Client: The target is an ABM domain-containing protein from bacteria: MVAGNIKVRPDKREEFIALSQTFIEPSRSEPGCISYSFYEDETEANTFLFFEVWRNRLALDEHFQTPYFHEFVEKSPDLLAKPAEITIYKIAETQTL

The starting minibinder is: MKRKVRVADVDFSPREPSPDLIPLLLDLLDELAEDGDGPGLIHVRYEDEKGRSLGMVLFQRKDVIKIKFFNSPEEAERAAEEIKRELEEEQ

This is the structural model for those sequences.
């Protein structure tokens, strides 16, 4: 499971949202993608979460090698108000309730 | 006693041409995940394709790996020092 925590400069909000929307469907189409979601925090403007679930570490590595992940990393200094943070959680077990 | 955290410093700045960051990131994630032999924190200084001097910090905290991308090497250095101290205080 992967969480991408993002705080965007207020004047770059629309550019960031437009960019992020371009890689949702490509990410969901990757063979190793279990889920890929993009949210904004309703209580804190310009604060976003990418919530991602990948089959295994190899699948995540393949995602990191995509052109759209590379584009995100390259453009972040121009768009973000704070350092982007990626958190990788190793999940031992998953149950659907 | 506090455990010591081994820090790996990787400095690609200044560089021509800009480093290929993604293959580097993958290699560093593998180093960080090594049992007992890998660093607890990796601090990276690099230049991007636009020639900007940037920083990145990778660290492991229990079962969680964090990657932080900084807009300046100075911010990354300060963060690495703070995170190192926090990790050493965690028993």
């Amino acid at each position: 499971m992967v969480a991408g925590n993002i705080k965007v400069r207020p004047d770059k909000r629309e550019e960031f949202i437009a960019l992020s929307q371009t890689f949702i469907e490509p990410s969901r189409s990757e063979p190793g993608c279990i889920s890929y979601s993009f949210y904004e925090d309703e209580t804190e403007a310009n604060t976003f979460l990418f919530f991602e679930v990948w089959r295994n570490r190899l699948a995540l590595d393949e995602h990191f090698q995509t052109p759209y992940f590379h584009e995100f990393v390259e453009k972040s200094p121009d768009l973000l108000a704070k350092p982007a943070e990626i958190t990788i959680y190793k999940i031992a077990e998953t149950q659907t309730l | 006693m506090k455990r010591k955290v081994r820090v790996a410093d990787v400095d690609f700045s200044p560089r021509e041409p800009s480093p290929d960051l993604i293959p580097l990131l993958l290699d560093l994630l593998d180093e960080l995940a090594e049992d007992g032999d890998g660093p607890g924190l990796i601090h990276v200084r690099y230049e991007d394709e636009k020639g900007r001097s940037l920083g990145m910090v990778l660290f492991q905290r229990k079962d969680v790996i964090k990657i932080k991308f900084f807009n300046s090497p100075e911010e990354a250095e300060r963060a690495a020092e703070e995170i190192k101290r926090e990790l050493e205080e965690e028993q």

Consultant: Every structure and binding effect discussed here is computed, not measured.

Client: The first variant makes P19A, I22L and L54R in the binder. P19 has no steady target contact, I22 rests against target F64, Q65 and F69, and L54 against target P77. What happens?

Consultant: The predicted effect is positive, making this the running best. L22 shifts to target F69 and H70, and A19 grazes H70. R54 still meets target P77 and adds a salt bridge to D78, a plausible contributor, though no mutation is isolated.

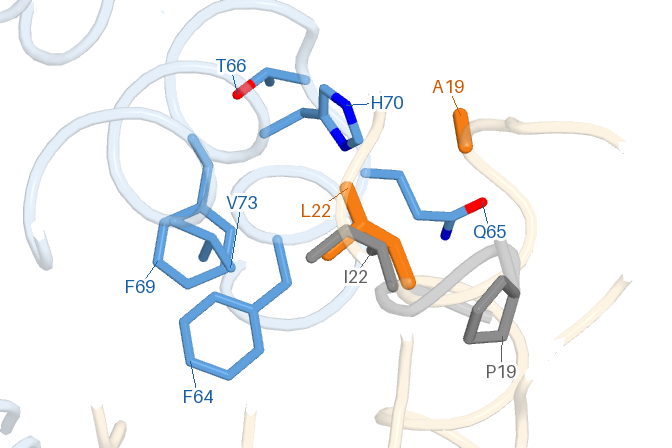
I22L and P19A near target F64, Q65, F69 and H70, with old side chains gray, new ones orange and target residues blue. Dashes in these pictures mark polar contacts in a single prediction; the text counts only contacts that most of the models share.

Client: Building on that, what about L22A, E49L and I65Y? L22 touches target F69 and H70, E49 meets target E74, and I65 lies against target I88.

Consultant: The predicted effect is strongly negative, so they are dropped. A22 moves to target F64 and Q65, L49 stays by E74, and Y65 turns toward target K90, keeping its backbone bond to I88. Poorer hydrophobic packing may be responsible.

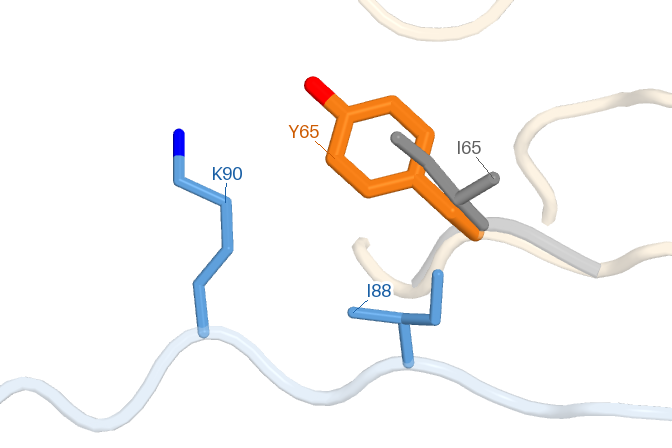
I65Y beside target I88 and K90.

Client: And F69I alone? The binder's F69, on strand 4, touches target V73 and I86 and pairs backbones with A84.

Consultant: It has a positive predicted effect and is kept. I69 retains target V73 and the A84 bond but leaves I86. A smaller, branched hydrophobic residue probably fits this spot better.

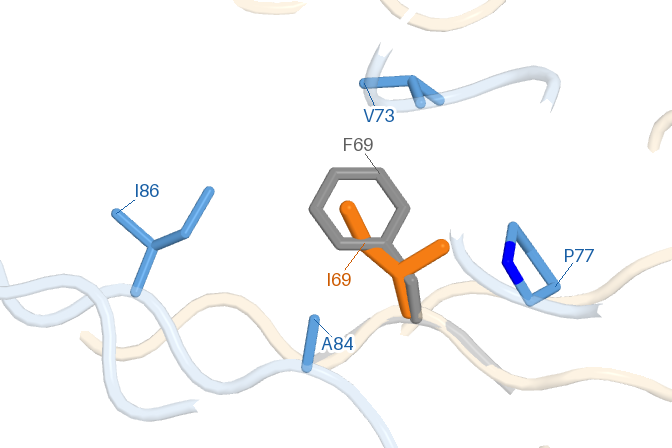
F69I among target V73, P77, A84 and I86.

Client: Next are L21E, K68L and N71A. L21 lacks steady contacts, K68 skims target P83, A84 and E85, and N71 touches target P77, hydrogen-bonding to its backbone.

Consultant: The prediction is positive, and all three carry forward. L68 settles against target E85, A71 keeps P77 without the hydrogen bond, and E21 has no partner. Nonpolar contact may suffice along this edge.

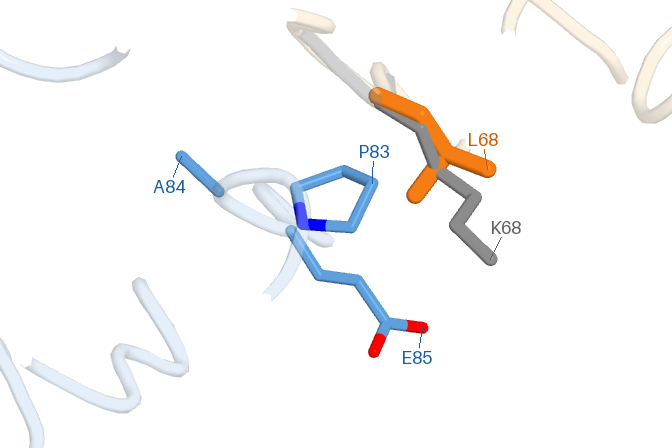
K68L beside target P83, A84 and E85.

Client: How about D27Q, Y46L and L68F? D27 forms a salt bridge with target R57, Y46 grazes target V73, and L68 meets target E85.

Consultant: Their predicted effect is negative, so the running best stands. Q27 only brushes target R57, L46 loses contact, and F68 remains on target E85. Removing the charge opposite R57 could be part of the cost.

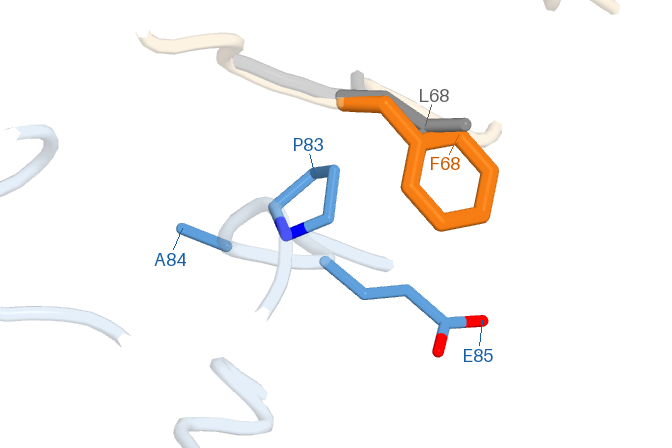
L68F beside target P83, A84 and E85.

Client: What of V5P, D48S and E49K? V5 has no steady contact, while both binder acids sit against target E74.

Consultant: The predicted effect is neutral, and none is kept. K49 touches target E74 without a salt bridge, while P5 and S48 have no partners. Relieving the like charges brings no apparent net gain here.

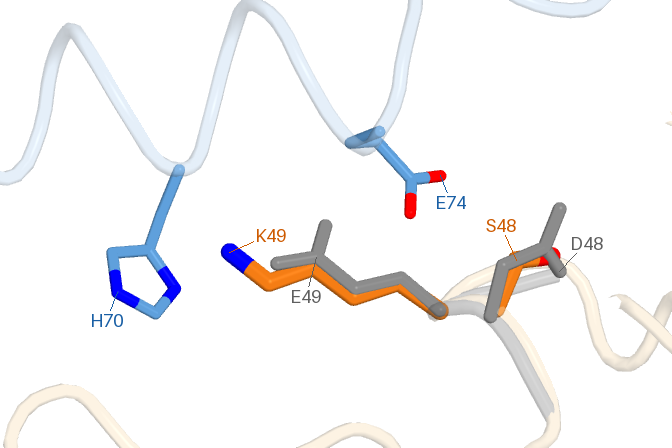
E49K and D48S near target H70 and E74.

Client: Now L26I, R54A and F70M. L26 nestles among target R57, F64 and I88, R54 engages target P77 and D78, and F70 covers target P83.

Consultant: A large negative effect is predicted, so they are discarded. I26 no longer reaches target I88, A54 loses both partners, and M70 keeps target P83. The lost packing, the lost salt bridge or both could explain it.

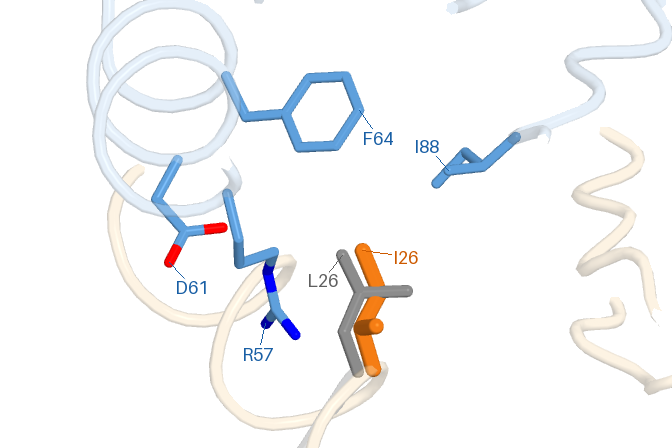
L26I among target R57, D61, F64 and I88.

Client: What does R52K do? R52 forms a salt bridge with target D78.

Consultant: The prediction is essentially unchanged, so R52 stays. Lysine makes the same bridge, suggesting that either positive side chain serves.

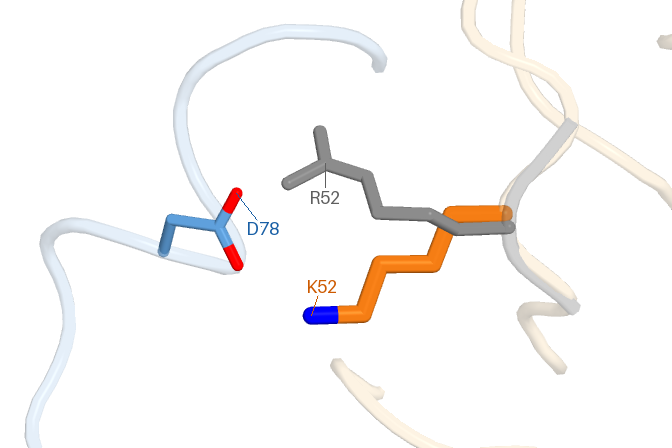
R52K beside target D78.

Client: Consider L26E, E49R and I69W. L26 contacts target R57, F64 and I88, E49 adjoins target E74, and I69 meets target V73 and A84.

Consultant: This variant is sharply negative in predicted effect and is set aside. E26 gives up target F64 and I88 and sits near the acidic D61. R49 bridges to target E74, and W69 spreads across target F69, V73 and I86. Charge in a hydrophobic site is a likely problem, though tryptophan's bulk may contribute.

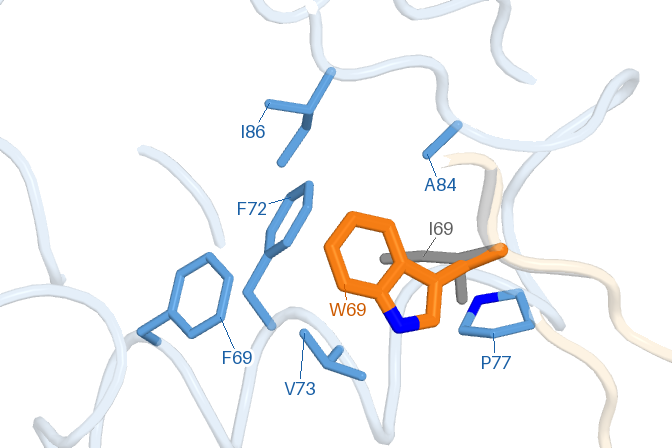
I69W among target F69, V73, A84 and I86.

Client: And L24R, D37G and E49K? Only E49 has a steady partner, target E74.

Consultant: The predicted effect is positive, giving a new running best. K49 forms a salt bridge with target E74, binder D48 leaves that acid, and R24 and G37 lack contacts. Replacing repulsion with attraction may help, but E49K also appears in the neutral variant with D48S, so context seems to matter.

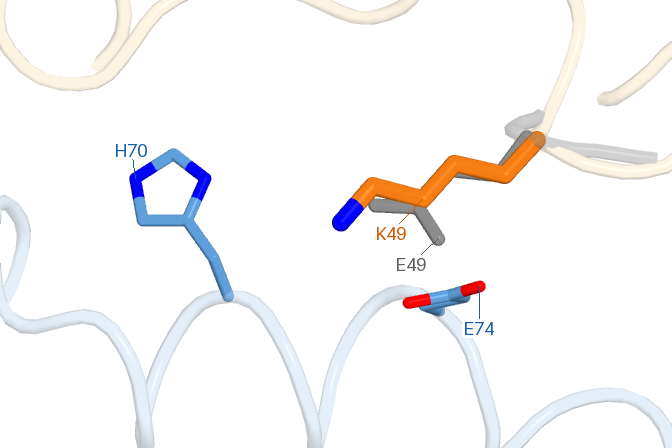
E49K near target H70 and E74.

Client: What about D63E, K66L and L68T? D63 skims target I88 and K90, K66 bridges to target E85 and hydrogen-bonds to T87, and L68 touches E85.

Consultant: The prediction comes out negative, so none carries forward. E63 pairs backbones with target K90, T68 shifts to target P83, and L66 touches target T87 but loses both polar bonds. That loss may outweigh the added pairing.

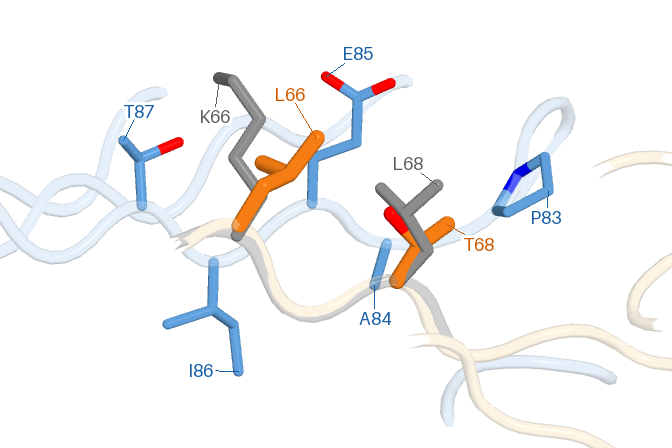
K66L and L68T along target P83, E85 and T87.

Client: Next come P23V, D30E and E47R. P23 touches target D61 and Q65, with a backbone hydrogen bond to R57. D30 bridges to that arginine, and E47 has no partner.

Consultant: Their predicted effect is neutral, leaving the running best intact. V23 keeps the packing but loses the hydrogen bond, E30 bridges to both target R57 and K90, and R47 stays unengaged. The changes may offset each other.

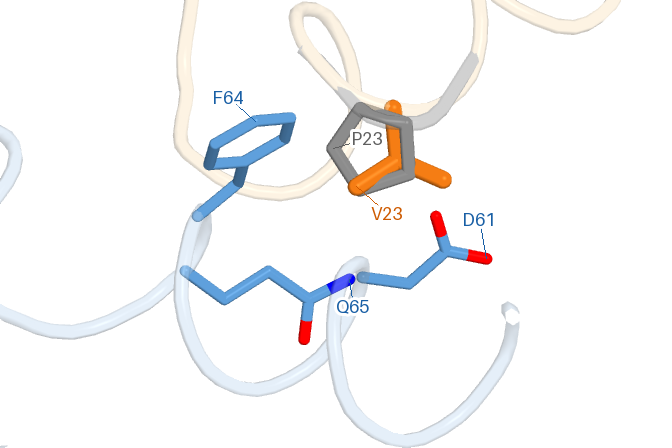
P23V near target D61, F64 and Q65.

Client: And H43L, where histidine has no steady target contact?

Consultant: Little change is predicted, so H43 remains. Leucine has no partner either, which probably explains it, although a few contacts elsewhere lapse.

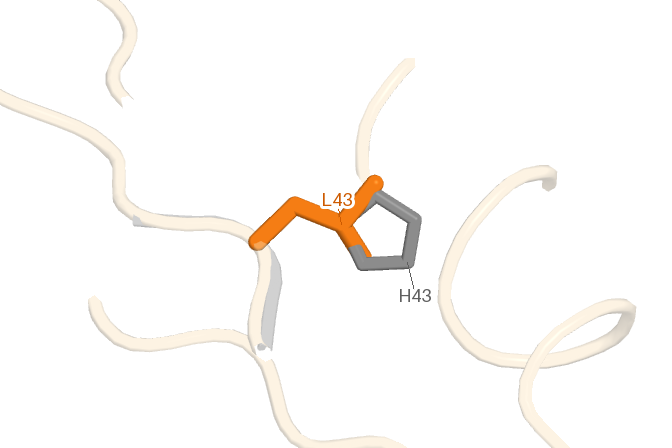
H43L, with no target residue close enough to draw.

Client: How do P17I, A19G and L68M fare? P17 grazes target H70, A19 meets target Q65, and L68 lies on target E85.

Consultant: They are neutral in the prediction and not adopted. I17 gains a backbone hydrogen bond with target H70, G19 only brushes Q65 and H70, and M68 moves to target P83. These contacts may be interchangeable.

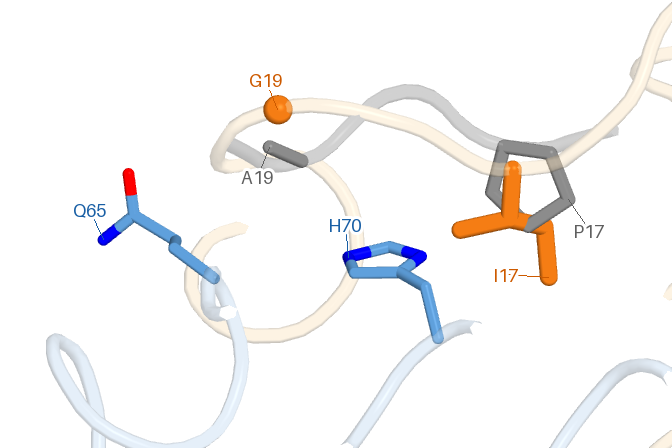
A19G and P17I near target Q65 and H70.

Client: What about S18A, D20G and E31R? S18 skims target H70, D20 skims target Q65, and E31 has no partner.

Consultant: The predicted effect is again neutral, and the running best holds. G20 still grazes target Q65, while A18 and R31 lack steady contacts. These positions probably contribute little.

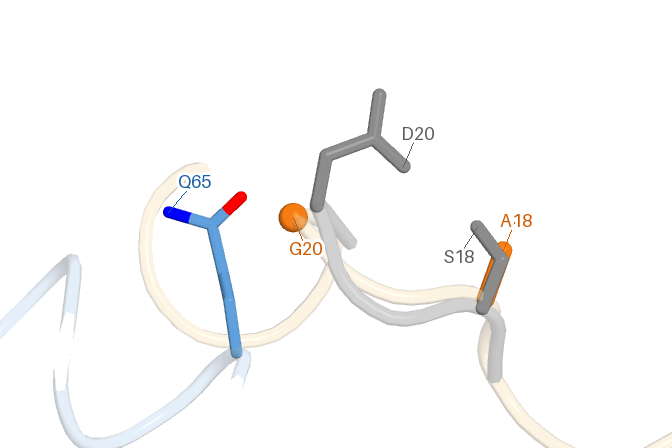
D20G and S18A near target Q65.

Client: Then E16K, D20P and I65V? E16 lies near target E74, D20 brushes target Q65, and I65 meets target I88 through side chain and backbone.

Consultant: A negative effect is predicted, so they are left out. K16 has no partner, P20 grazes target H70, and V65 keeps both I88 contacts. Elsewhere, binder K49 loses its salt bridge and I67 leaves target F64. Proline might disturb helix 1, but the contacts don't settle the cause.

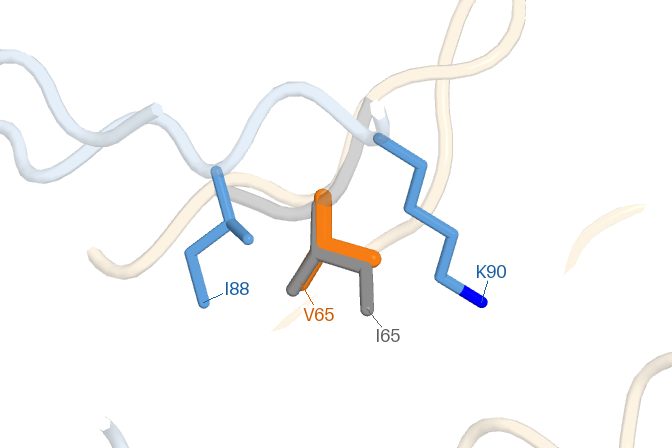
I65V beside target I88 and K90.

Client: And D20E, D27E and I65N? D20 grazes target Q65, D27 bridges to target R57, and I65 pairs with target I88.

Consultant: The prediction stays about level, so none is retained. E20 still brushes target Q65, E27 loses the bridge, and N65 preserves packing and backbone pairing with target I88. Neither that bridge nor isoleucine at 65 seems essential.

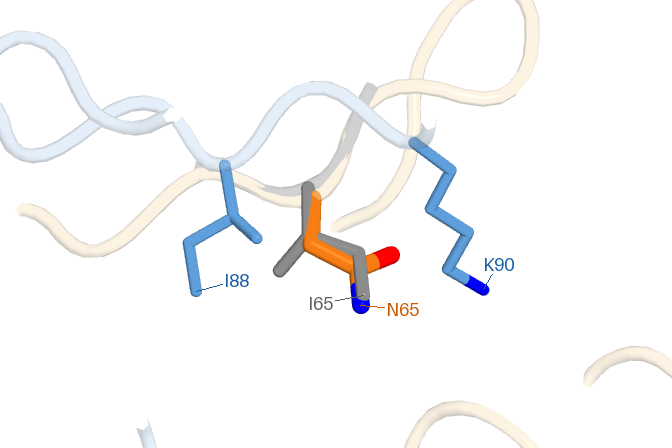
I65N beside target I88 and K90.

Client: Which design is best overall?

Consultant: It carries P19A, L21E, I22L, L24R, D37G, E49K, L54R, K68L, F69I and N71A, with a strongly positive predicted effect relative to the start: MKRKVRVADVDFSPREPSADELPRLLDLLDELAEDGGGPGLIHVRYEDKKGRSRGMVLFQRKDVIKILIFASPEEAERAAEEIKRELEEEQ

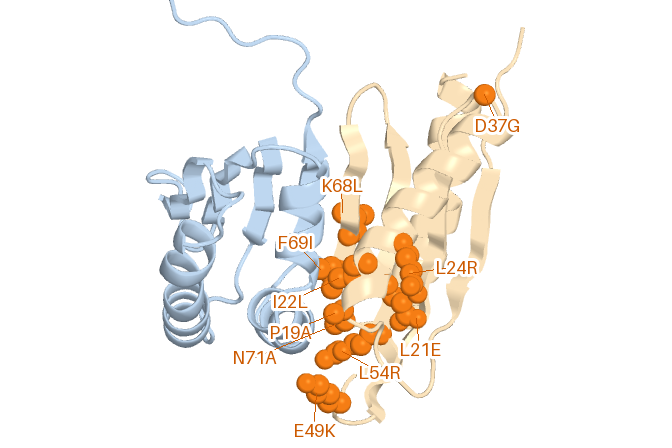
The final complex, with the target pale blue, the binder pale orange and side chains differing from the start as orange spheres.

Client: So what does this target want from a binder?

Consultant: The predictions favor a binder strand whose residues 65, 67 and 69 pair backbones with target I88, I86 and A84. Position 69 prefers isoleucine to phenylalanine, the only gain traced to a single mutation. Alongside, the helix supplies leucines at 22 and 26 for the hydrophobic patch of target F64, F69 and I88.

Around that core, they favor complementary charges: binder R54 and arginine or lysine at 52 for target D78, K66 for target E85, acids at 27 and 30 for target R57, and possibly K49 for target E74.

The cautions come from combined mutations, so they are tentative. Avoid shrinking binder L22, replacing L26, stripping the charge from R54 or K66, and placing large aromatics at 65, 68 or 69.